User: What is the target?

Model: It is a GntR C-terminal domain-containing protein from Raineyella sp., possibly just one domain of it. The site is a helical surface mixing hydrophobic and charged side chains.

User: Here are the sequences, each numbered sequentially rather than by an antibody scheme.

Target: MGLVSTMRRRGIVALRSSEWHVLDTTLIDWRLHSTERREQLTSLTQLRLAVEPAAVHGMALSASIHDRALLLPLAAEMRRTGEAGLAQEFLQLDIEFHRLILTNSGNELFAALSAQVASVLAGRSEFGLMPTRPKPEALDAHEEVAEAVFRGDAKAAMQLILDEVDRTLTELREQQGRDARPAAST

Starting nanobody: QVQLQESGGGLVQAGGSLRLSCAASGRLDKHSILGWYRQAPGKERELVATIFNPIFTNYADSVRGRFTIARDNAKNTVYLQMNSLNPEDTAVYYCNAATLSVKSASPEDYWGQGTQVTVSS

Predicted complex (target, then binder):
């Protein structure tokens, strides 16, 4: 546990922030519920931008035909729940969609980040930074990713995920300067 | 929870045809991935065909052009039409459904008991 040694001062040993296990999901959750929330969401989304395009490229290139098909049901249900305004159901599907990309990427280090990605998706939803009904473009993007992965088009899948996450990052940065809740995709 | 039952297997001469059926006893989500797999003696189970809908189908290279997968959502059934059969197609054929868990949204696989297909020369 990245914070265990801070509990020994008295004896607790105080740790500088540079010594924290910043990928520890307990710490991430704590920071998402603090005044650092917007910074934490932005940093985790930058992590997604660096990792997820490579992960989906690996999935499309090397996962089995069986596993590459699994994004199709998720994208279809994301359209149904998104259009119906079923935000919690949509969130669970979105989390699973990205978890499958990471876990089927062929890279165990990417797979190990699935909990952190789930945290940022859940956090963005919990704090009202997502629209009740996703934009049609977001629903289309998930379907296009699923289709590209299904046919093994690694370059298309990579670009589609990169565009989706970059759109999310741009939206988070715009929201830092105001209280309005623009329509957004995940 | 889905229970799958295959039928239509049997003995057929090389060059012949068979049609396999797989009926689901629970409700199949229309967004499920349905498929057929096969296992020959001493070999690992291998994919034969999968279907999401008529536009999104995949086939193993060894059966492409000879086999056709189709689904009938009204009957909760998936079919495998097998034409131009050869002895290498001899195997136990298994029906598969990958459907989303209501609780976690995770895909879950369900398998039938299998049906024997034997192709004689």
């Amino acid at each position: 546990m990245g914070l265990v040694s801070t509990m020994r001062r008295r004896g607790i040993v105080a740790l500088r922030s540079s010594e924290w296990h910043v990928l520890d999901t307990t710490l991430i959750d704590w920071r998402l519920h603090s005044t650092e929330r917007r910074e934490q969401l932005t940093s985790l989304t930058q992590l997604r931008l660096a990792v997820e395009p490579a992960a989906v490229h690996g999935m499309a290139l090397s996962a089995s035909i069986h596993d590459r098909a699994l994004l199709l049901p998720l994208a279809a249900e994301m359209r149904r729940t998104g259009e119906a305004g079923l935000a919690q159901e949509f969130l669970q599907l979105d989390i699973e969609f990205h978890r499958l990309i990471l876990t089927n990427s062929g890279n165990e280090l990417f797979a190990a980040l699935s909990a952190q990605v789930a945290s940022v998706l859940a956090g963005r939803s919990e704090f009202g930074l997502m629209p009740t009904r996703p934009k049609p473009e977001a629903l289309d993007a998930h379907e296009e990713v699923a289709e590209a992965v299904f046919r093994g088009d690694a370059k298309a899948a990579m670009q589609l995920i990169l565009d989706e996450v970059d759109r999310t990052l741009t939206e988070l940065r715009e929201q830092q300067g105001r209280d309005a809740r623009p329509a957004a995709s995940t | 929870q889905v229970q799958l039952q295959e039928s239509g297997g049997g003995l057929v001469q090389a060059g012949g045809s068979l049609r396999l059926s797989c009926a689901a006893s629970g409700r199949l989500d229309k967004h499920s991935i349905l498929g057929w797999y096969r296992q020959a003696p001493g070999k690992e189970r291998e994919l034969v065909a999968t279907i999401f809908n008529p536009i999104f189908t995949n086939y193993a290279d060894s059966v492409r052009g000879r086999f056709t997968i189709a689904r009938d959502n009204a009957k909760n059934t998936v079919y495998l039409q097998m034409n131009s059969l050869n002895p290498e197609d001899t195997a136990v054929y298994y029906c598969n459904a990958a459907t989303l868990s209501v609780k976690s949204a995770s895909p879950e696989d369900y398998w039938g008991q299998g049906t024997q297909v034997t192709v004689s020369s």

How are mutations judged?

Model: Each trial is compared with the reference, the best design so far. All structures and changes in binding are computed, not measured.

User: The first trial changes the binder's His31 to Arg and Thr57 to Asp. In CDR1, His31 touches the target's Ala76 and hydrogen-bonds to Glu77; in CDR2, Thr57 grazes Phe150. What happens?

Model: The modelled interface deteriorates sharply, leaving no reliable pose. Arginine could complement Glu77's charge but may be too long here, or the aspartate may be responsible.

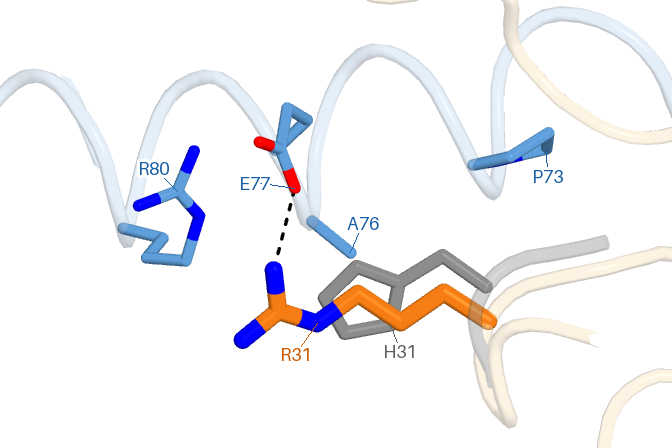
His31 to Arg near target Ala76 and Glu77, with the old side chain gray, the new orange and target residues blue. Each close-up shows one of several predicted models, with close polar atoms joined by dashes; the description keeps to bonds found in a majority of the models.

User: What about Phe56 to Arg, Thr57 to Ser and Asn96 to Leu? Phe56 lies against target Leu72, Glu147 and Phe150, while CDR3's Asn96 brushes His66.

Model: The trio is predicted to be very harmful, and the nanobody cannot be placed with confidence. Arginine may suit Leu72 and Phe150 poorly, despite the nearby glutamate.

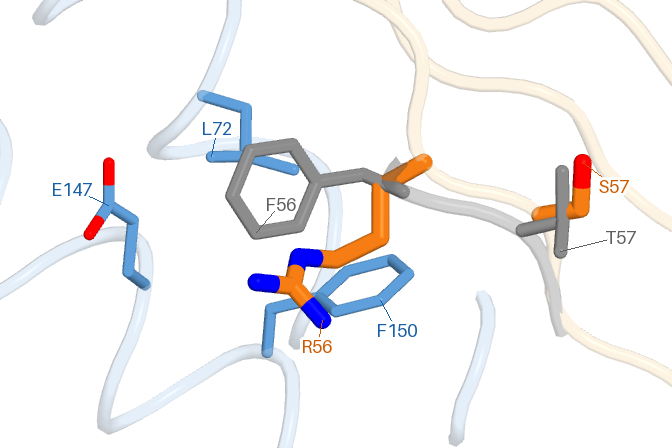
Phe56 to Arg and Thr57 to Ser, overlaid on the earlier pose near target Leu72, Glu147 and Phe150.

User: Next come Phe52 to Trp, Leu100 to Tyr and Ser106 to Asn. Phe52 covers target Leu72 and Pro73, Leu100 meets Pro73, Leu74 and Glu77, and Ser106 hydrogen-bonds to Glu96.

Model: This variant is predicted to bind far more weakly, with no dependable pose. The larger rings may crowd the helix around Pro73.

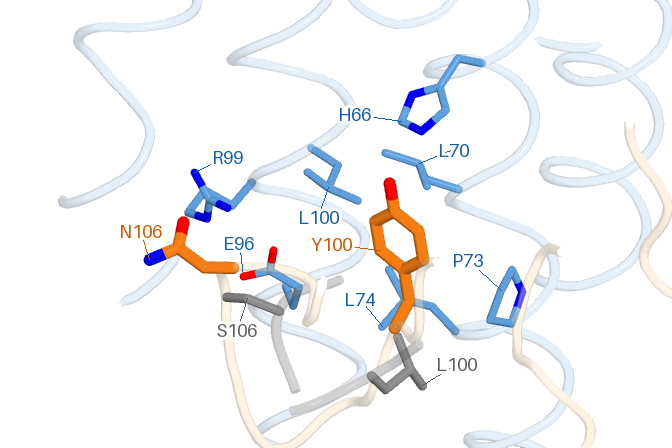
Leu100 to Tyr and Ser106 to Asn, overlaid on the earlier pose near target Pro73, Leu74 and Glu96.

User: And His31 to Trp with Thr57 to Leu, at the contacts with target Ala76, Glu77 and Phe150?

Model: The modelled interaction gets much weaker, and its geometry is uncertain. Position 31 may lack room for long or bulky residues, though both such variants also replace Thr57.

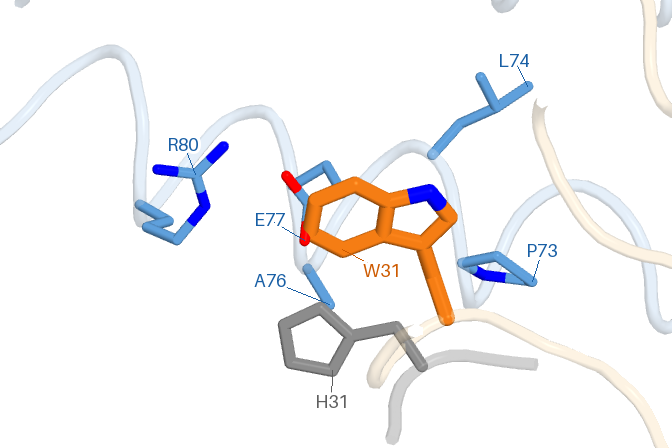
His31 to Trp, overlaid on the earlier pose near target Ala76 and Glu77.

User: Suppose Thr57 to Gln, beside target Phe150, accompanies Leu100 to Met, beside Pro73, Leu74 and Glu77.

Model: That is predicted to be strongly harmful. Gln57 still skims Phe150, and Met100 keeps Pro73 and Leu74 but leaves Glu77. His31 loses its hydrogen bond and Phe56 loses Leu72, suggesting a loosened grip along that helix. Every Thr57 variant so far fares badly, so that residue may support its loop.

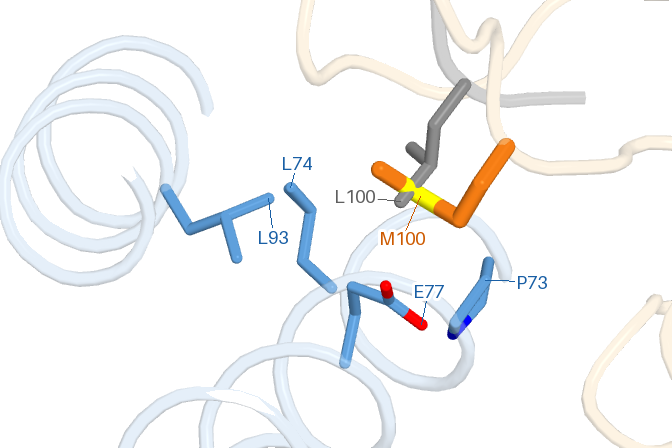
Leu100 to Met near target Pro73, Leu74 and Glu77.

User: What about Ile33 to Leu and Ser106 to Lys? Ile33 rests on target Ala69 and Pro73, and Ser106 has its hydrogen bond to Glu96.

Model: The modelled interface improves, and this pair becomes the reference. Leu33 keeps only Ala69, while Lys106 lies against Glu96, though near the like-charged Arg99. The binder's framework Tyr37 gains a hydrogen bond to His66, and His31 and Ala105 add contact with Glu77 and Glu96, respectively. Lysine's charge or a reseating around leucine could explain the gain.

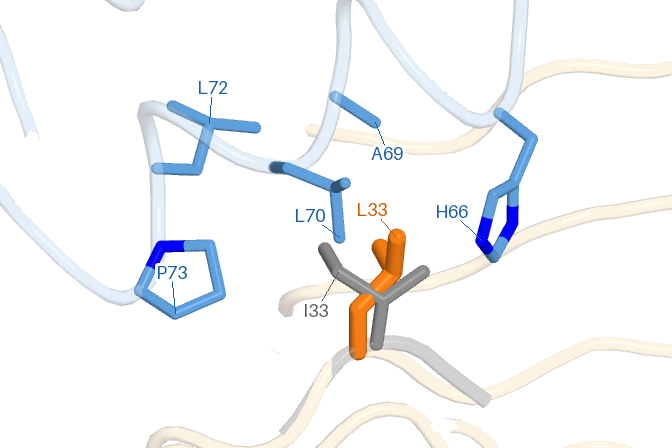
Ile33 to Leu near target His66, Ala69 and Pro73.

User: Now take Leu33 to Phe, Phe52 to Val and Ala105 to Asn. In this reference, Leu33 touches target Ala69, Phe52 spans Leu72, Pro73 and Ala76, and Ala105 meets Gln92, Leu93 and Glu96.

Model: Predicted binding is far weaker, and no convincing pose emerges. Phenylalanine may overfill the space at Ala69 while valine leaves a gap over Pro73.

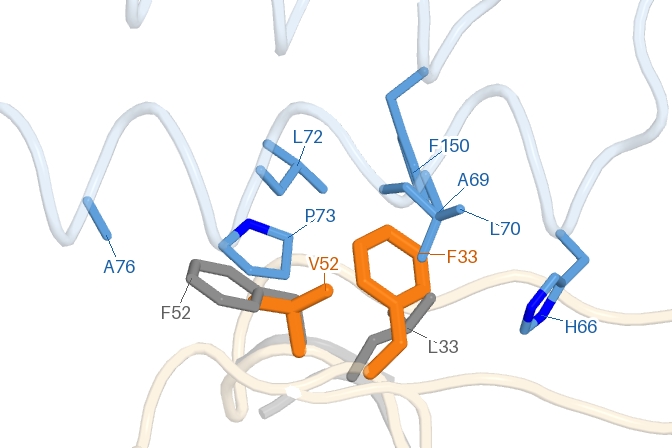
Leu33 to Phe and Phe52 to Val, overlaid on the earlier pose near target Ala69, Leu72 and Pro73.

User: How do Phe52 to Ala, Asn96 to His and Asp109 to Glu fare? Phe52 covers the Pro73 patch, Asn96 skims target His66, and Asp109 hydrogen-bonds to that histidine.

Model: The modelled interface deteriorates greatly, and the nanobody shifts. Ala52 now touches Phe150, the new His96 and Glu109 make no lasting target contact, and His31 leaves Ala76 and Glu77. Losing both the ring and the aspartate's bond plausibly frees the binder to slide.

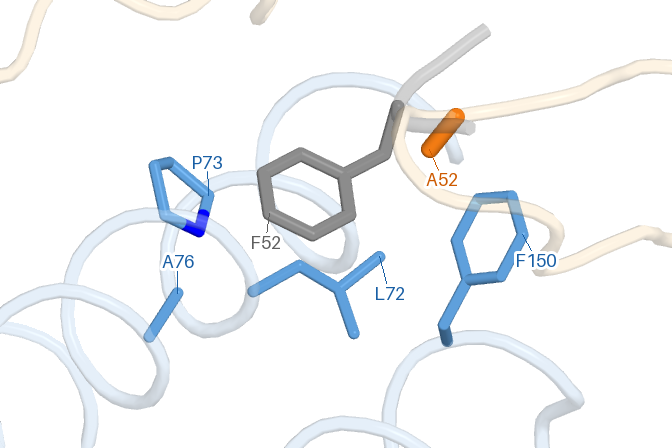
Phe52 to Ala with target Leu72, Pro73, Ala76 and Phe150.

User: Consider His31 to Asn and Pro107 to Ile. His31 engages target Ala76 and Glu77; Pro107 sits against Leu70, Glu96 and the target's own Leu100.

Model: The pair is predicted to be harmful. Asn31 retains Ala76 but not Glu77. Ile107 keeps Leu70 and reaches Pro73, giving up Glu96 and target Leu100. Proline's rigid ring may be what holds CDR3 against both helices.

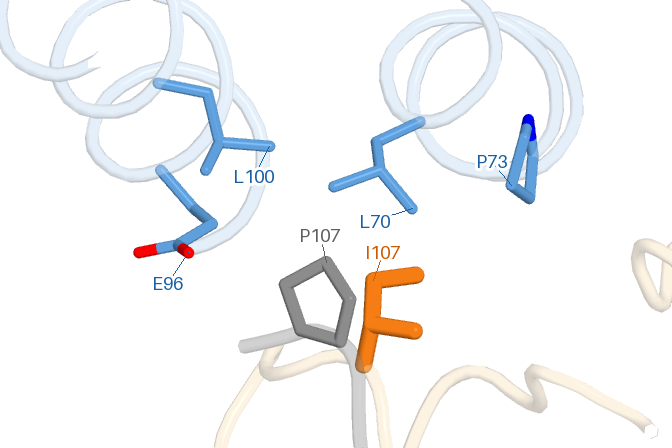
Pro107 to Ile near target Leu70, Pro73, Glu96 and Leu100.

User: What of Thr50 to Pro, Leu100 to Lys and Pro107 to Tyr? Thr50 grazes target Ile65, and the others sit against Leu74 and Leu70, respectively.

Model: The modelled interaction gets far weaker, without a trustworthy pose. Proline could distort the strand, lysine brings charge to a largely hydrophobic patch, and tyrosine adds bulk; any might be responsible.

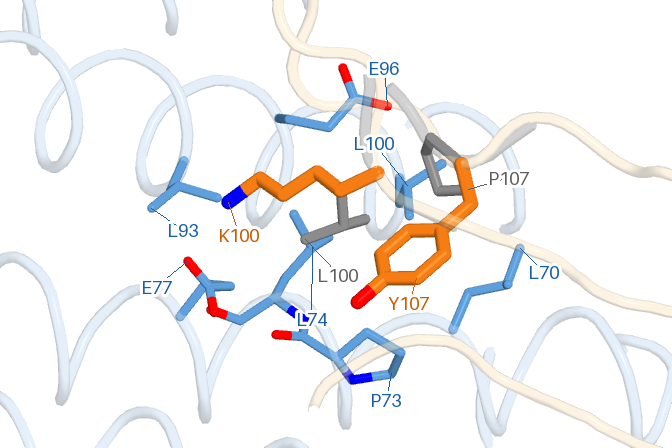
Pro107 to Tyr and Leu100 to Lys, overlaid on the earlier pose near target Leu70, Leu74 and Glu77.

User: And Phe56 to Leu, Leu100 to Pro and Ala105 to Tyr? These touch the target around Phe150, Leu74 and Leu93, respectively.

Model: Together they are predicted to be harmless, with about the same binding, so the reference stays. Leu56 keeps Leu72, Glu147 and Phe150, suggesting that a ring is optional there. Pro100 trades Glu77 for Leu93, and Tyr105 trades Glu96 for Glu89. His31 loses Glu77, which added contact elsewhere may offset.

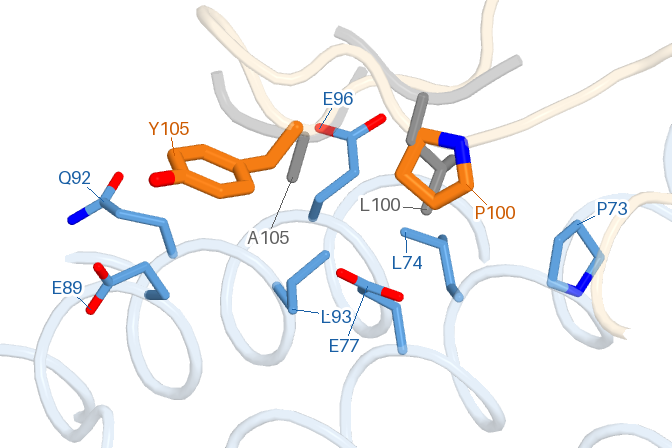
Ala105 to Tyr and Leu100 to Pro near target Leu74, Glu89, Gln92 and Leu93.

User: Next are Phe52 to Leu, Phe56 to Ile and Pro107 to Ser. Both rings contact target Leu72, and the proline contacts Leu70.

Model: This is predicted to be severely harmful, and the placement is unreliable. Since position 56 accepts leucine, suspicion falls more on losing Phe52 and Pro107, though isoleucine's branching could matter.

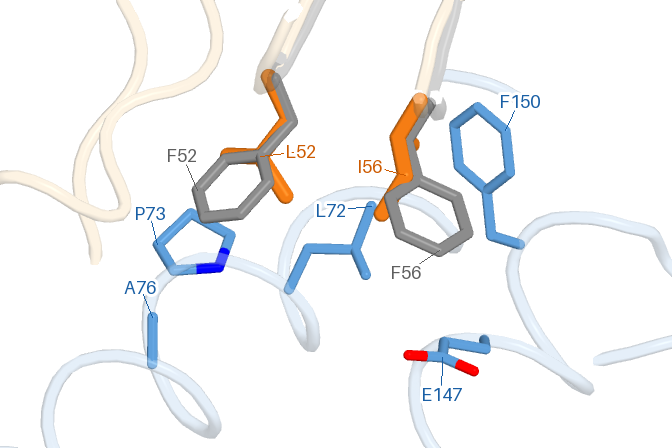
Phe56 to Ile and Phe52 to Leu, overlaid on the earlier pose near target Leu72, Pro73 and Phe150.

User: What happens with Leu33 to Lys, Phe52 to Met and Ser104 to Asn? The first two cover target Ala69 and Pro73, respectively; Ser104 brushes Gln92 and Glu96.

Model: The design is predicted to bind much more weakly, with no settled pose. Burying a charge at Ala69 is probably costly, and flexible methionine may not replace a flat ring.

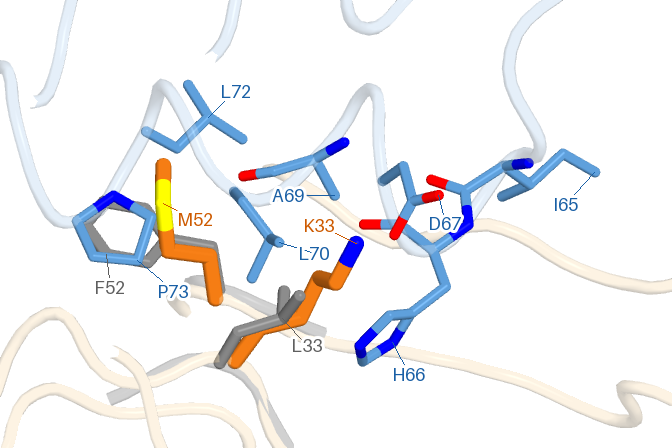
Phe52 to Met and Leu33 to Lys, overlaid on the earlier pose near target Ala69, Leu72 and Pro73.

User: And Phe52 to Thr with Pro107 to Leu, at the target's Pro73 and Leu70 patches?

Model: The modelled interface deteriorates badly, and its arrangement is uncertain. Threonine offers little hydrophobic surface, and leucine cannot constrain the loop as proline does, so both contacts may suffer.

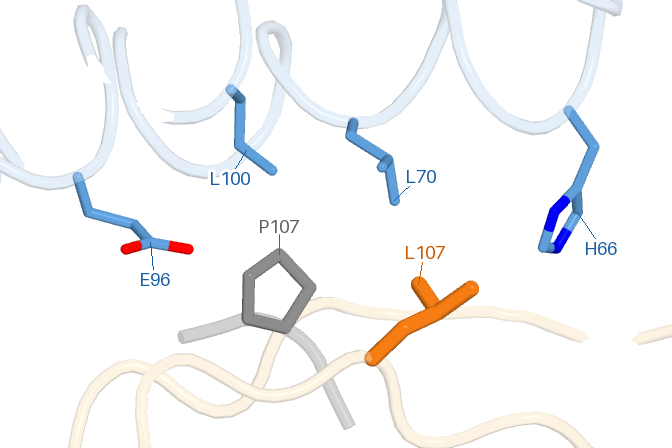
Pro107 to Leu near target Leu70, Glu96 and Leu100.

User: How about Phe52 to Ile, Asn58 to Val and Lys106 to Arg? Phe52 spans target Leu72, Pro73 and Ala76, Asn58 touches Ile65, and Lys106 meets Glu96.

Model: The modelled interaction gets much weaker, with no credible pose. Arginine preserves the charge, so the missing Phe52 ring is a likelier cause, though it is not isolated.

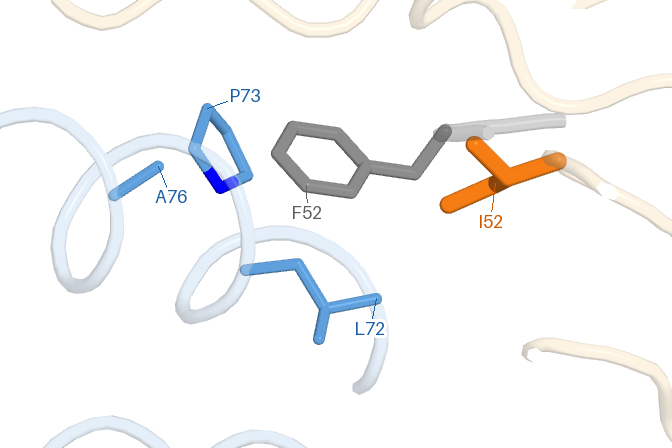
Phe52 to Ile near target Leu72, Pro73 and Ala76.

User: What about His31 to Asn, Phe56 to Met and Asn58 to Ala? His31 engages target Ala76 and Glu77, Phe56 meets Leu72, Glu147 and Phe150, and Asn58 touches Ile65.

Model: The combination is predicted to bind more tightly and becomes the reference. Asn31 touches Ala76 and this time hydrogen-bonds to Glu77, hinting that the Pro107 mutation drove its earlier setback. Met56 keeps the ring's partners, Ala58 moves from Ile65 to Phe150, and Thr50 also meets Phe150. Slimmer side chains may let CDR2 settle around that residue, but no mutation can be credited alone.

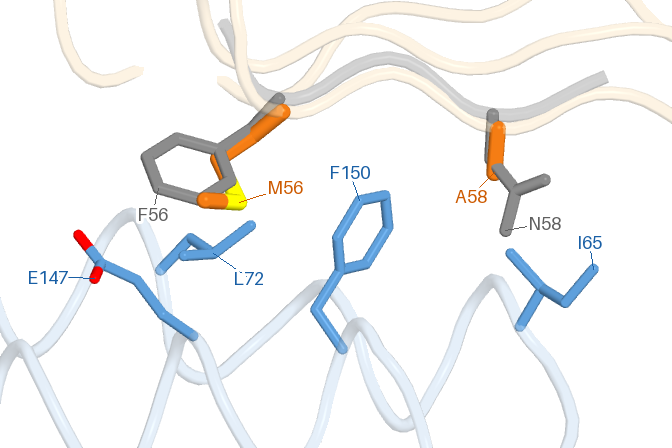
Phe56 to Met and Asn58 to Ala near target Ile65, Leu72, Glu147 and Phe150.

User: Which design is best overall?

Model: That one, carrying His31 to Asn, Ile33 to Leu, Phe56 to Met, Asn58 to Ala and Ser106 to Lys. It is predicted to bind far more tightly than the start, with a confidently modelled interface.

Its sequence is: QVQLQESGGGLVQAGGSLRLSCAASGRLDKNSLLGWYRQAPGKERELVATIFNPIMTAYADSVRGRFTIARDNAKNTVYLQMNSLNPEDTAVYYCNAATLSVKSAKPEDYWGQGTQVTVSS

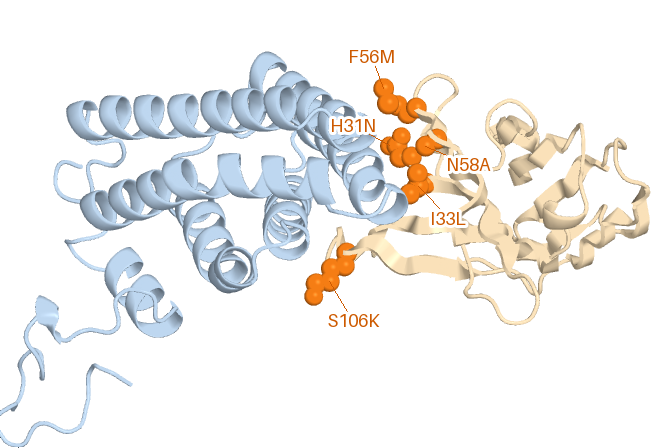
The final complex, with the target pale blue, the binder pale orange and side chains differing from the start as orange spheres.

User: What does this target want from a binder?

Model: The predictions favor hydrophobic coverage with polar contacts around it. That means Phe52 over target Leu72, Pro73 and Ala76, Pro107 against Leu70 and Leu100, Leu33 on Ala69, and leucine or perhaps proline at binder position 100 over Pro73 and Leu74. Around Phe150, they favor methionine at 56, with leucine tolerated, and a small residue at 58. The favored polar partners are a compact hydrogen-bond donor at 31 for Glu77, Lys106 beside Glu96, and Tyr37 and Asp109 for His66.

They disfavor replacing Phe52, Pro107 or Thr57, adding bulk at 31 or 33, and putting positive charge at 33, 56 or 100. Because every trial combines mutations, each of these preferences remains an inference.